Q: What is the target?

A: It is a DUF7582 domain-containing protein from the fungal group Agaricineae, possibly just one domain of it. All structures and binding outcomes here are computer predictions, not measurements.

Q: The target sequence is: MGNCFSGNKSDTGSLRDLFHRPGEVQPNLTAKEITAALEVVAKELQKRKQSVTIVAVGGAINTVLLKTRASTADVDFFGIDKRLPPGLTDAIKAAVKTVGINEGWLNNHTALFIDNDRINSLFAEAVNDNTIIFKKPGLTVLAAPWRYCLVAKLDKAGKSGAKAYDIDDAAAYLHELVKKTSGPVTKAKLRMWAKEFNISLSEGPVGRLATTYQAKYGKAGVID

The starting minibinder, 87 residues long, is: MVKLEIYKEGDNVYVKLSMMVGGKIQSVYYLYDVKSGKLIELSEKDSKELQKKIDSKDPNVKKLKQESLGEDNPLEDARKIVKKVLQ

Modelled complex:
Amino acid sequence: MGNCFSGNKSDTGSLRDLFHRPGEVQPNLTAKEITAALEVVAKELQKRKQSVTIVAVGGAINTVLLKTRASTADVDFFGIDKRLPPGLTDAIKAAVKTVGINEGWLNNHTALFIDNDRINSLFAEAVNDNTIIFKKPGLTVLAAPWRYCLVAKLDKAGKSGAKAYDIDDAAAYLHELVKKTSGPVTKAKLRMWAKEFNISLSEGPVGRLATTYQAKYGKAGVID
Amino acid sequence: MVKLEIYKEGDNVYVKLSMMVGGKIQSVYYLYDVKSGKLIELSEKDSKELQKKIDSKDPNVKKLKQESLGEDNPLEDARKIVKKVLQ
């Protein structure tokens, strides 16, 4: 069979063609399933006499903590560095078997996008915020700082493959910020936070966030 | 999402696309052909050499841009950004 390499390399294909990704099914995980799985992970880590802290981002926060979504595809996290803590891989697999959920349910994909120079300070900020999604002996799962959750979700909302719920997710994070700071967030502050995390914010998602927040909460969440 | 990095070494412009797969970073490296505007995949050997230079912060290799990309058409999105950066 000849090379399928055609002269029209401008057809860049899907991400699957670029990387060796396993064929994946992205199930919808409920808060109950995620919590049960995290309990398995905690028990496995406790058996190893380990105590691991991880910081979650994205839809798991909306599903488990904020309860603004019924389900999410996974729990995306970062730790103090970009490597998986010892024993966590085995604990993740134990939860897959025990709860009957997908192998990718707990992953550190977001760590790729956090600079090595910033991951420690971002982790420390999450620890200082102490916004607990899950805590049992062996495992603590914290929410990432709201300012980071917000700009990271806005980044995703401005890219191809964005999901309909991305702006709703961002509005929920914005609401947590509005409550914490007793007022709306300026566009200048959003851009400052995005710059801190090497995120290029698009005007479209910021505008949609402002509109969605106003409609949902009856007041301005984003101002000039 | 896919991580885009653009590097310059002398007259050569390189593109690195990365994604986390199964808890490990996977990367594909390209030479950007300025004349055609096409991305040409580097050999495994050339990819490893470029990554070594990046890891060691070789002063002859300058990072021009870093950006996140959507997953629908990451190569085309990368090509457009590289063209814009070089203008």
């Amino acid at each position: 069979m000849g090379n399928c390499f055609s002269g029209n390399k401008s057809d860049t294909g899907s991400l699957r063609d670029l990387f060796h990704r396993p064929g994946e099914v992205q199930p919808n995980l409920t808060a109950k399933e995620i919590t049960a799985a995290l309990e398995v992970v905690a028990k496995e880590l406790q058996k190893r006499k380990q105590s691991v802290t991880i910081v979650a981002v994205g839809g798991a926060i909306n599903t488990v903590l904020l309860k603004t979504r019924a389900s999410t595809a996974d729990v995306d996290f970062f730790g103090i560095d970009k490597r998986l803590p010892p024993g966590l891989t085995d604990a993740i697999k134990a939860a897959v078997k025990t709860v009957g959920i997908n192998e990718g349910w707990l992953n550190n994909h977001t760590a790729l996008f956090i600079d090595n120079d910033r991951i420690n300070s971002l982790f420390a900020e999450a620890v200082n915020d102490n916004t607990i999604i899950f805590k049992k002996p062996g495992l603590t799962v914290l929410a990432a700082p709201w300012r980071y959750c917000l700009v990271a979700k806005l980044d995703k909302a401005g890219k191809s493959g964005a999901k309909a719920y991305d702006i709703d997710d961002a509005a929920a994070y914005l609401h947590e910020l509005v409550k914490k700071t007793s007022g709306p967030v300026t566009k200048a502050k959003l851009r400052m936070w995005a710059k801190e995390f090497n995120i290029s914010l698009s005007e479209g998602p910021v505008g949609r966030l402002a509109t969605t927040y106003q409609a949902k909460y009856g007041k301005a969440g984003v101002i000039d | 999402m896919v991580k885009l990095e653009i590097y310059k070494e002398g007259d050569n412009v390189y593109v690195k696309l990365s994604m986390m797969v199964g808890g490990k970073i996977q990367s594909v490296y390209y030479l950007y052909d300025v004349k055609s505007g096409k991305l040409i995949e580097l050999s495994e050997k050339d990819s490893k050499e470029l990554q070594k230079k990046i890891d060691s912060k070789d002063p002859n290799v300058k990072k021009l841009k870093q950006e996140s990309l959507g997953e629908d058409n990451p190569l085309e999105d990368a090509r457009k950004i590289v063209k814009k950066v070089l203008q």

Where does it sit?

A: On a surface of target helices and loops, with hydrophobic residues such as Leu15, Phe19, Leu112 and Phe113 alongside charged ones such as Asp115, Asp155 and Lys159.

Q: The first trial puts phenylalanine in place of Asp77, in the binder's second helix. What happens?

A: The aspartate only grazes target Ser160. The swap is predicted to weaken binding. The ring finds no lasting partner, the binder shifts, and its Asp72 loses a hydrogen bond to target Gly161. Hydrophobic bulk probably offers little at this polar edge.

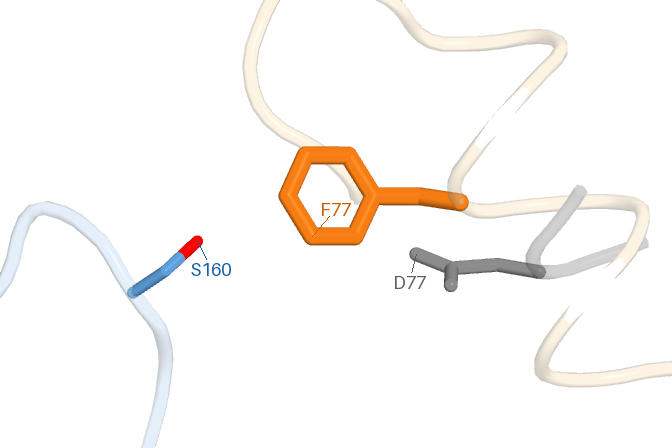
Phenylalanine in place of Asp77 near target Ser160, with the old side chain gray, the new one orange and target residues blue. Only one of the repeated predictions is pictured each time, with dashes for its possible hydrogen bonds; the text counts only contacts that most of the models share.

Q: What about glutamine in place of Met20, with tyrosine in place of Asn73?

A: Met20, on strand 2, rests against target Asn108 and His109, while the loop residue Asn73 skims target Thr12, Gly13 and Ser160. Computed binding goes down. Glutamine hydrogen-bonds to target Asp74 and His109, and tyrosine reaches target Leu15, but binder Ser68 loses hydrogen bonds to target Asp155 and Lys159. That loss may outweigh the gains, though neither swap can be singled out.

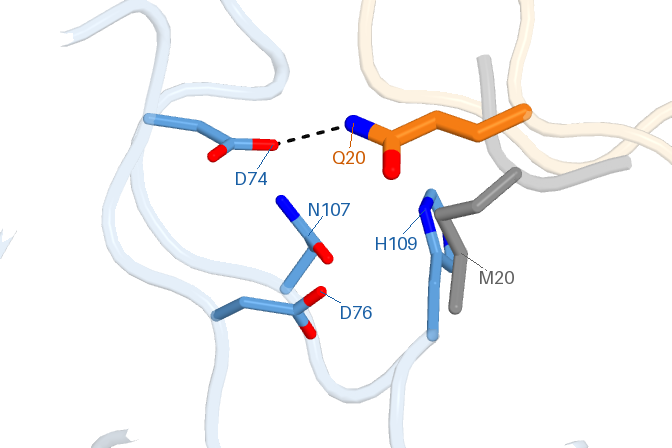
Glutamine in place of Met20 near target Asp74, Asn107 and His109, with the old binder overlaid on the new pose.

Q: And tyrosine in place of Lys3, on strand 1?

A: The lysine lies against target Leu112 and Phe113 and hydrogen-bonds to the Leu112 backbone, although it is near the like-charged target Lys82. This design comes out far behind in the prediction, with no reliable placement on the target. A rigid ring probably cannot copy lysine's flexible reach.

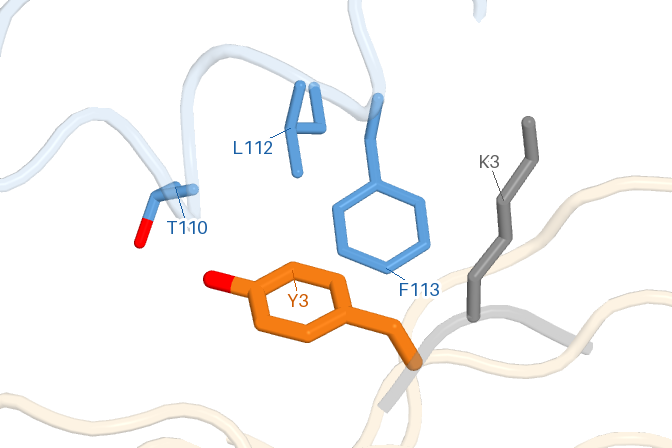
Tyrosine in place of Lys3, with target Thr110, Leu112 and Phe113.

Q: How about isoleucine in place of Val2, plus valine in place of Met19?

A: Val2, on strand 1, touches target Phe19. Met19, on strand 2, touches target Leu15, Phe19 and Arg21. The modelled interface improves, making this the running best. Ile2 keeps the Phe19 contact, and Val19 meets target Leu18 and Phe19 as the binder shifts. These branched, strand-friendly residues may fit the hydrophobic patch better, but their separate contributions are unknown.

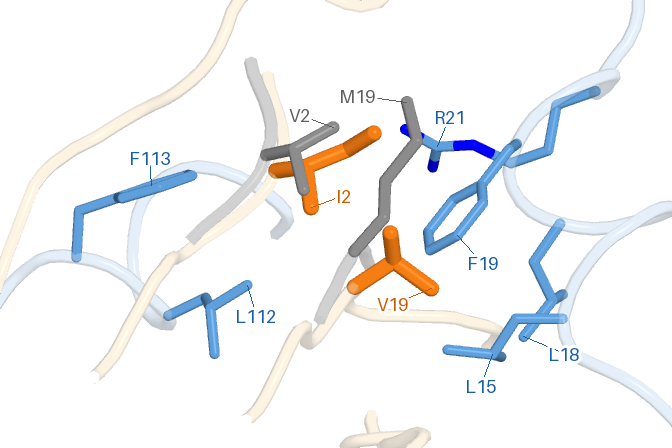
Isoleucine in place of Val2 and valine in place of Met19, near target Leu15, Leu18, Phe19 and Arg21.

Q: What does leucine in place of Tyr30 do?

A: This strand 3 tyrosine has no stable contact with the target. The swap is predicted to be neutral and is not kept. Leucine reaches target Leu15, but binder Val19 leaves target Phe19, perhaps an even trade.

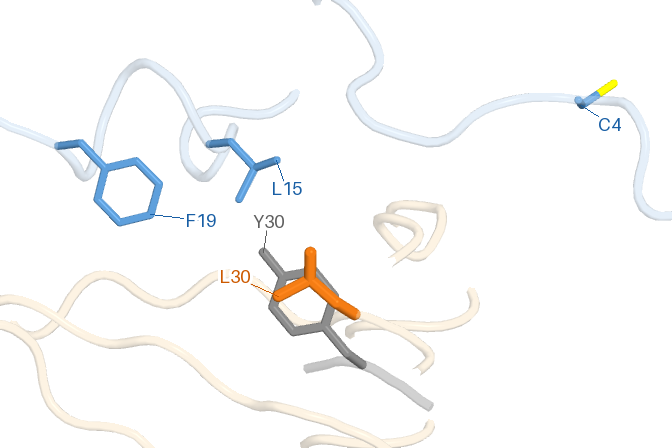
Leucine in place of Tyr30, with target Cys4, Leu15 and Phe19.

Q: And asparagine in place of Ile2?

A: The isoleucine sits against target Phe19. With asparagine, the modelled interface deteriorates, so Ile2 stays. The contact survives, but a polar amide is probably a poorer partner for that aromatic ring.

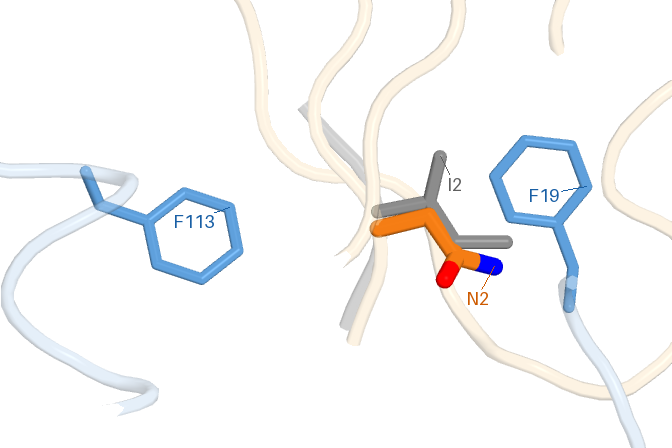
Asparagine in place of Ile2, with target Phe19 and Phe113.

Q: What comes of alanine in place of Gly70?

A: This loop glycine lightly brushes target Lys159 and Ser160. Computed binding drops sharply. Alanine still brushes Ser160, but binder Asp72 loses its hold on target Ser160 and Gly161, and binder Met1 leaves target Lys156. The loop may need a backbone shape that glycine adopts most easily.

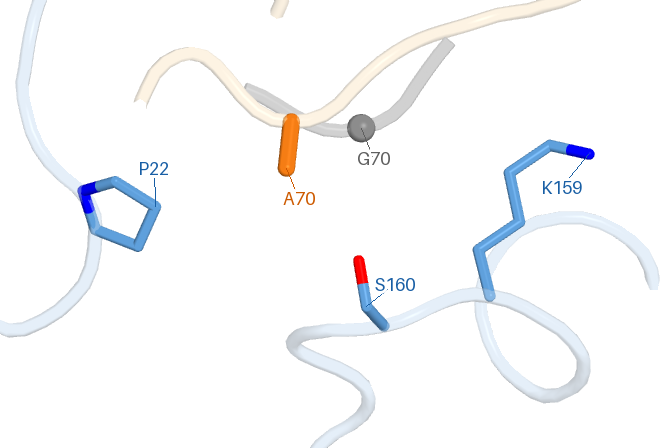
Alanine in place of Gly70, with target Pro22, Lys159 and Ser160.

Q: How does glutamate in place of Lys3 fare?

A: The lysine still contacts target Leu112 and Phe113, near target Lys82. The swap is predicted to be strongly deleterious, leaving no trustworthy binding arrangement. Although its charge complements Lys82, glutamate, like tyrosine, lacks the long chain and amine tip that seem to suit Leu112 and its backbone.

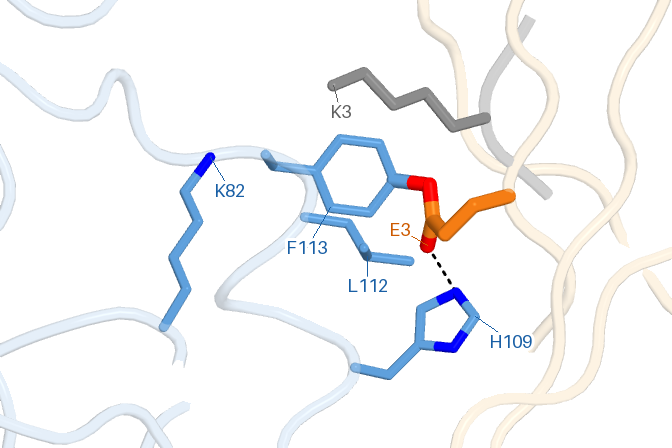
Glutamate in place of Lys3, with target Lys82, His109, Leu112 and Phe113.

Q: What about tyrosine in place of Gly23?

A: The glycine, in the loop between strands 2 and 3, makes only glancing contact with target Lys82, Leu84 and Asn108. The swap is predicted to strengthen binding and joins the running best. Tyrosine nestles against target Leu84, Ile92 and Asn107 and hydrogen-bonds to the backbone of target Leu106. It apparently fills unused space, offering both a hydrophobic face and a polar tip.

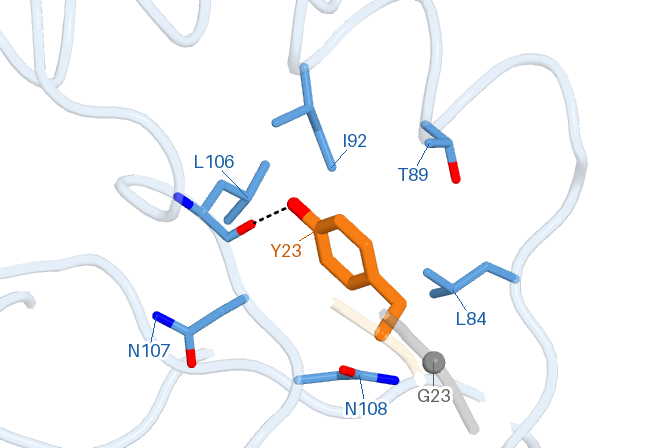
Tyrosine in place of Gly23, with target Leu84, Ile92, Leu106 and Asn107.

Q: And tryptophan in place of Gln66, on strand 5?

A: The glutamine hydrogen-bonds to target Asp115. Tryptophan comes out ahead in the prediction and is carried forward. It also bonds to Asp115, lies against target Phe113 and Asn198, and adds a backbone hydrogen bond to Asn198. The broad ring likely buries more surface, offsetting a lost salt bridge between binder Glu67 and target Lys159.

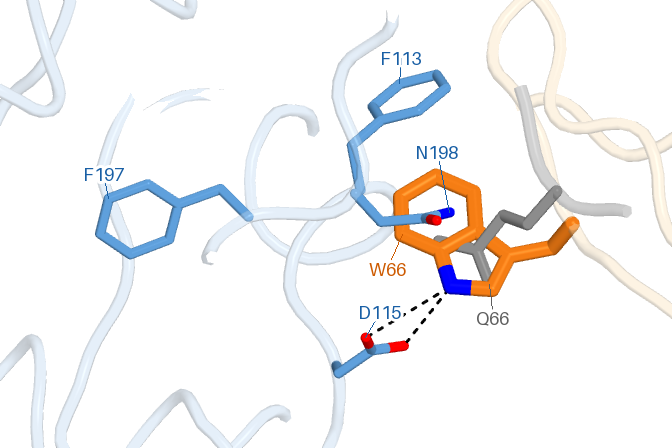
Tryptophan in place of Gln66, with target Phe113, Asp115, Phe197 and Asn198.

Q: What happens with glutamine in place of Val28?

A: This strand 3 valine now touches target Ser14 and Leu15. Computed binding hardly moves, and valine stays. Glutamine only skims Leu15, suggesting that the valine's contacts contribute little.

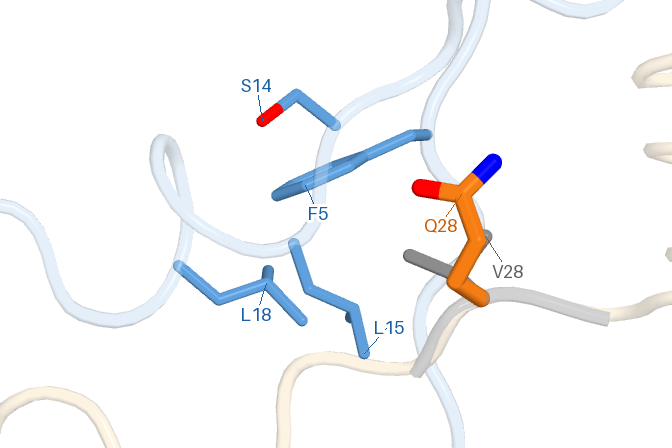
Glutamine in place of Val28, with target Ser14, Leu15 and Leu18.

Q: And glutamate in place of Met1?

A: The binder's terminal methionine leans on target Phe113 and Lys156. The modelled interface deteriorates severely. Glutamate still touches Phe113 but brings negative charge near target Asp155, which loses its hydrogen bond with binder Ser68. Repulsion is a likely cause.

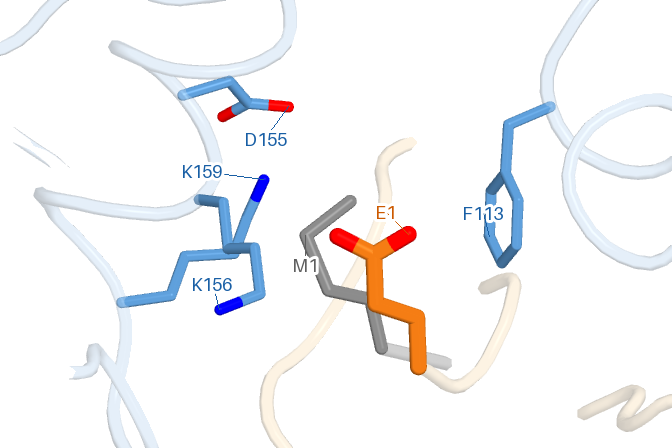
Glutamate in place of Met1, with target Phe113, Asp155, Lys156 and Lys159.

Q: What does leucine in place of Tyr30 do in the present running best?

A: Here the tyrosine just reaches target Asp11 and Leu15. Again the prediction is about level, and the swap is dropped. Leucine holds no lasting contact, so the position appears peripheral.

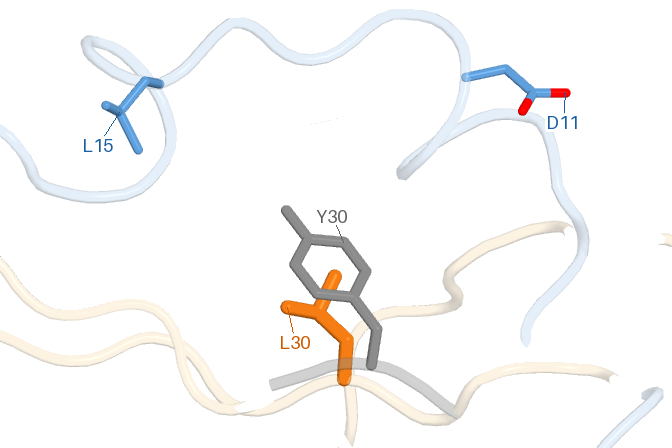
Leucine in place of Tyr30, with target Asp11 and Leu15.

Q: How about leucine in place of Val21, together with glutamate in place of Trp66?

A: Val21, on strand 2, touches target Arg21, and Trp66 engages target Phe113, Asp115 and Asn198. The pair is predicted to weaken binding. Leucine finds no stable partner, while glutamate gives up the ring's contacts and sits near the like-charged Asp115. Either could be responsible.

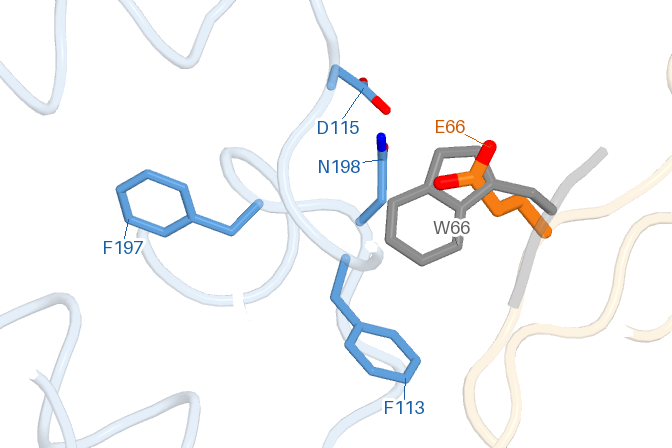
Glutamate in place of Trp66, with target Phe113, Asp115, Phe197 and Asn198.

Q: And leucine in place of Ser68, on strand 5?

A: The serine touches target Phe113 and hydrogen-bonds to target Asp155 and Lys159. Leucine falls far behind in the prediction, and the binder can no longer be placed with confidence. Being larger and lacking a hydroxyl, it probably disrupts a tight polar junction.

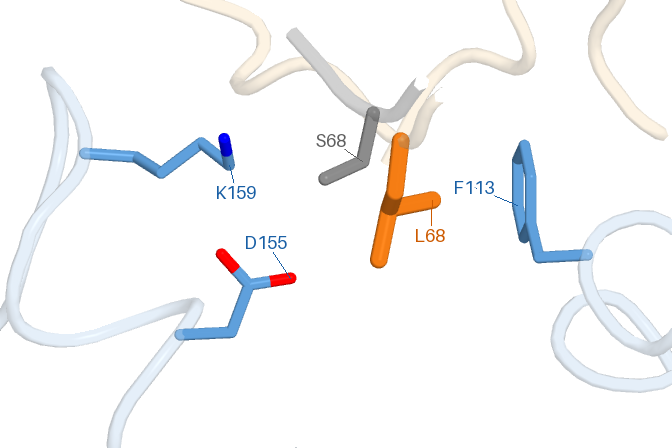
Leucine in place of Ser68, with target Phe113, Asp155 and Lys159.

Q: Which design is best overall?

A: The one carrying Ile2, Val19, Tyr23 and Trp66, which has a confidently modelled interface and is predicted to bind far better than the start.

Its sequence is: MIKLEIYKEGDNVYVKLSVMVGYKIQSVYYLYDVKSGKLIELSEKDSKELQKKIDSKDPNVKKLKWESLGEDNPLEDARKIVKKVLQ

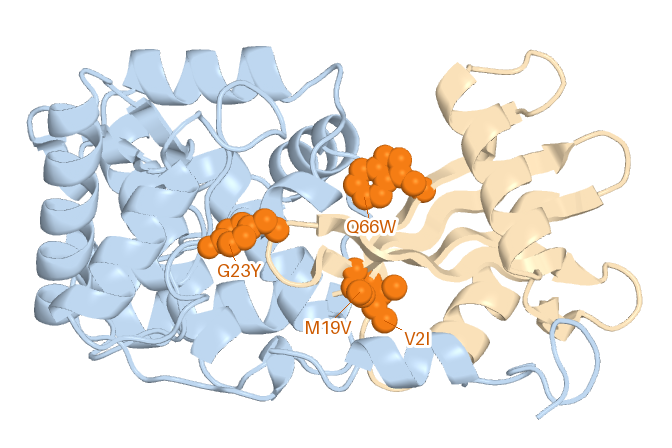
The final complex, with the target pale blue, the binder pale orange and side chains that differ from the start as orange spheres.

Q: What does this target want from a binder?

A: The predictions favor branched hydrophobic residues at binder positions 2 and 19, facing target Leu18 and Phe19. They also favor aromatics that can hydrogen-bond: Tyr23 by target Leu84 and Leu106, and Trp66 by target Phe113 and Asp115. Around target Leu112, Phe113 and the Asp155 to Ser160 stretch, they favor keeping the binder's uncharged Met1, long Lys3, small polar Ser68 and flexible Gly70. Binder positions 28 and 30 look tolerant. The things to avoid are a polar amide at position 2, added bulk at 68, 70 or 77 and, probably, negative charge beside target Asp155 or Asp115.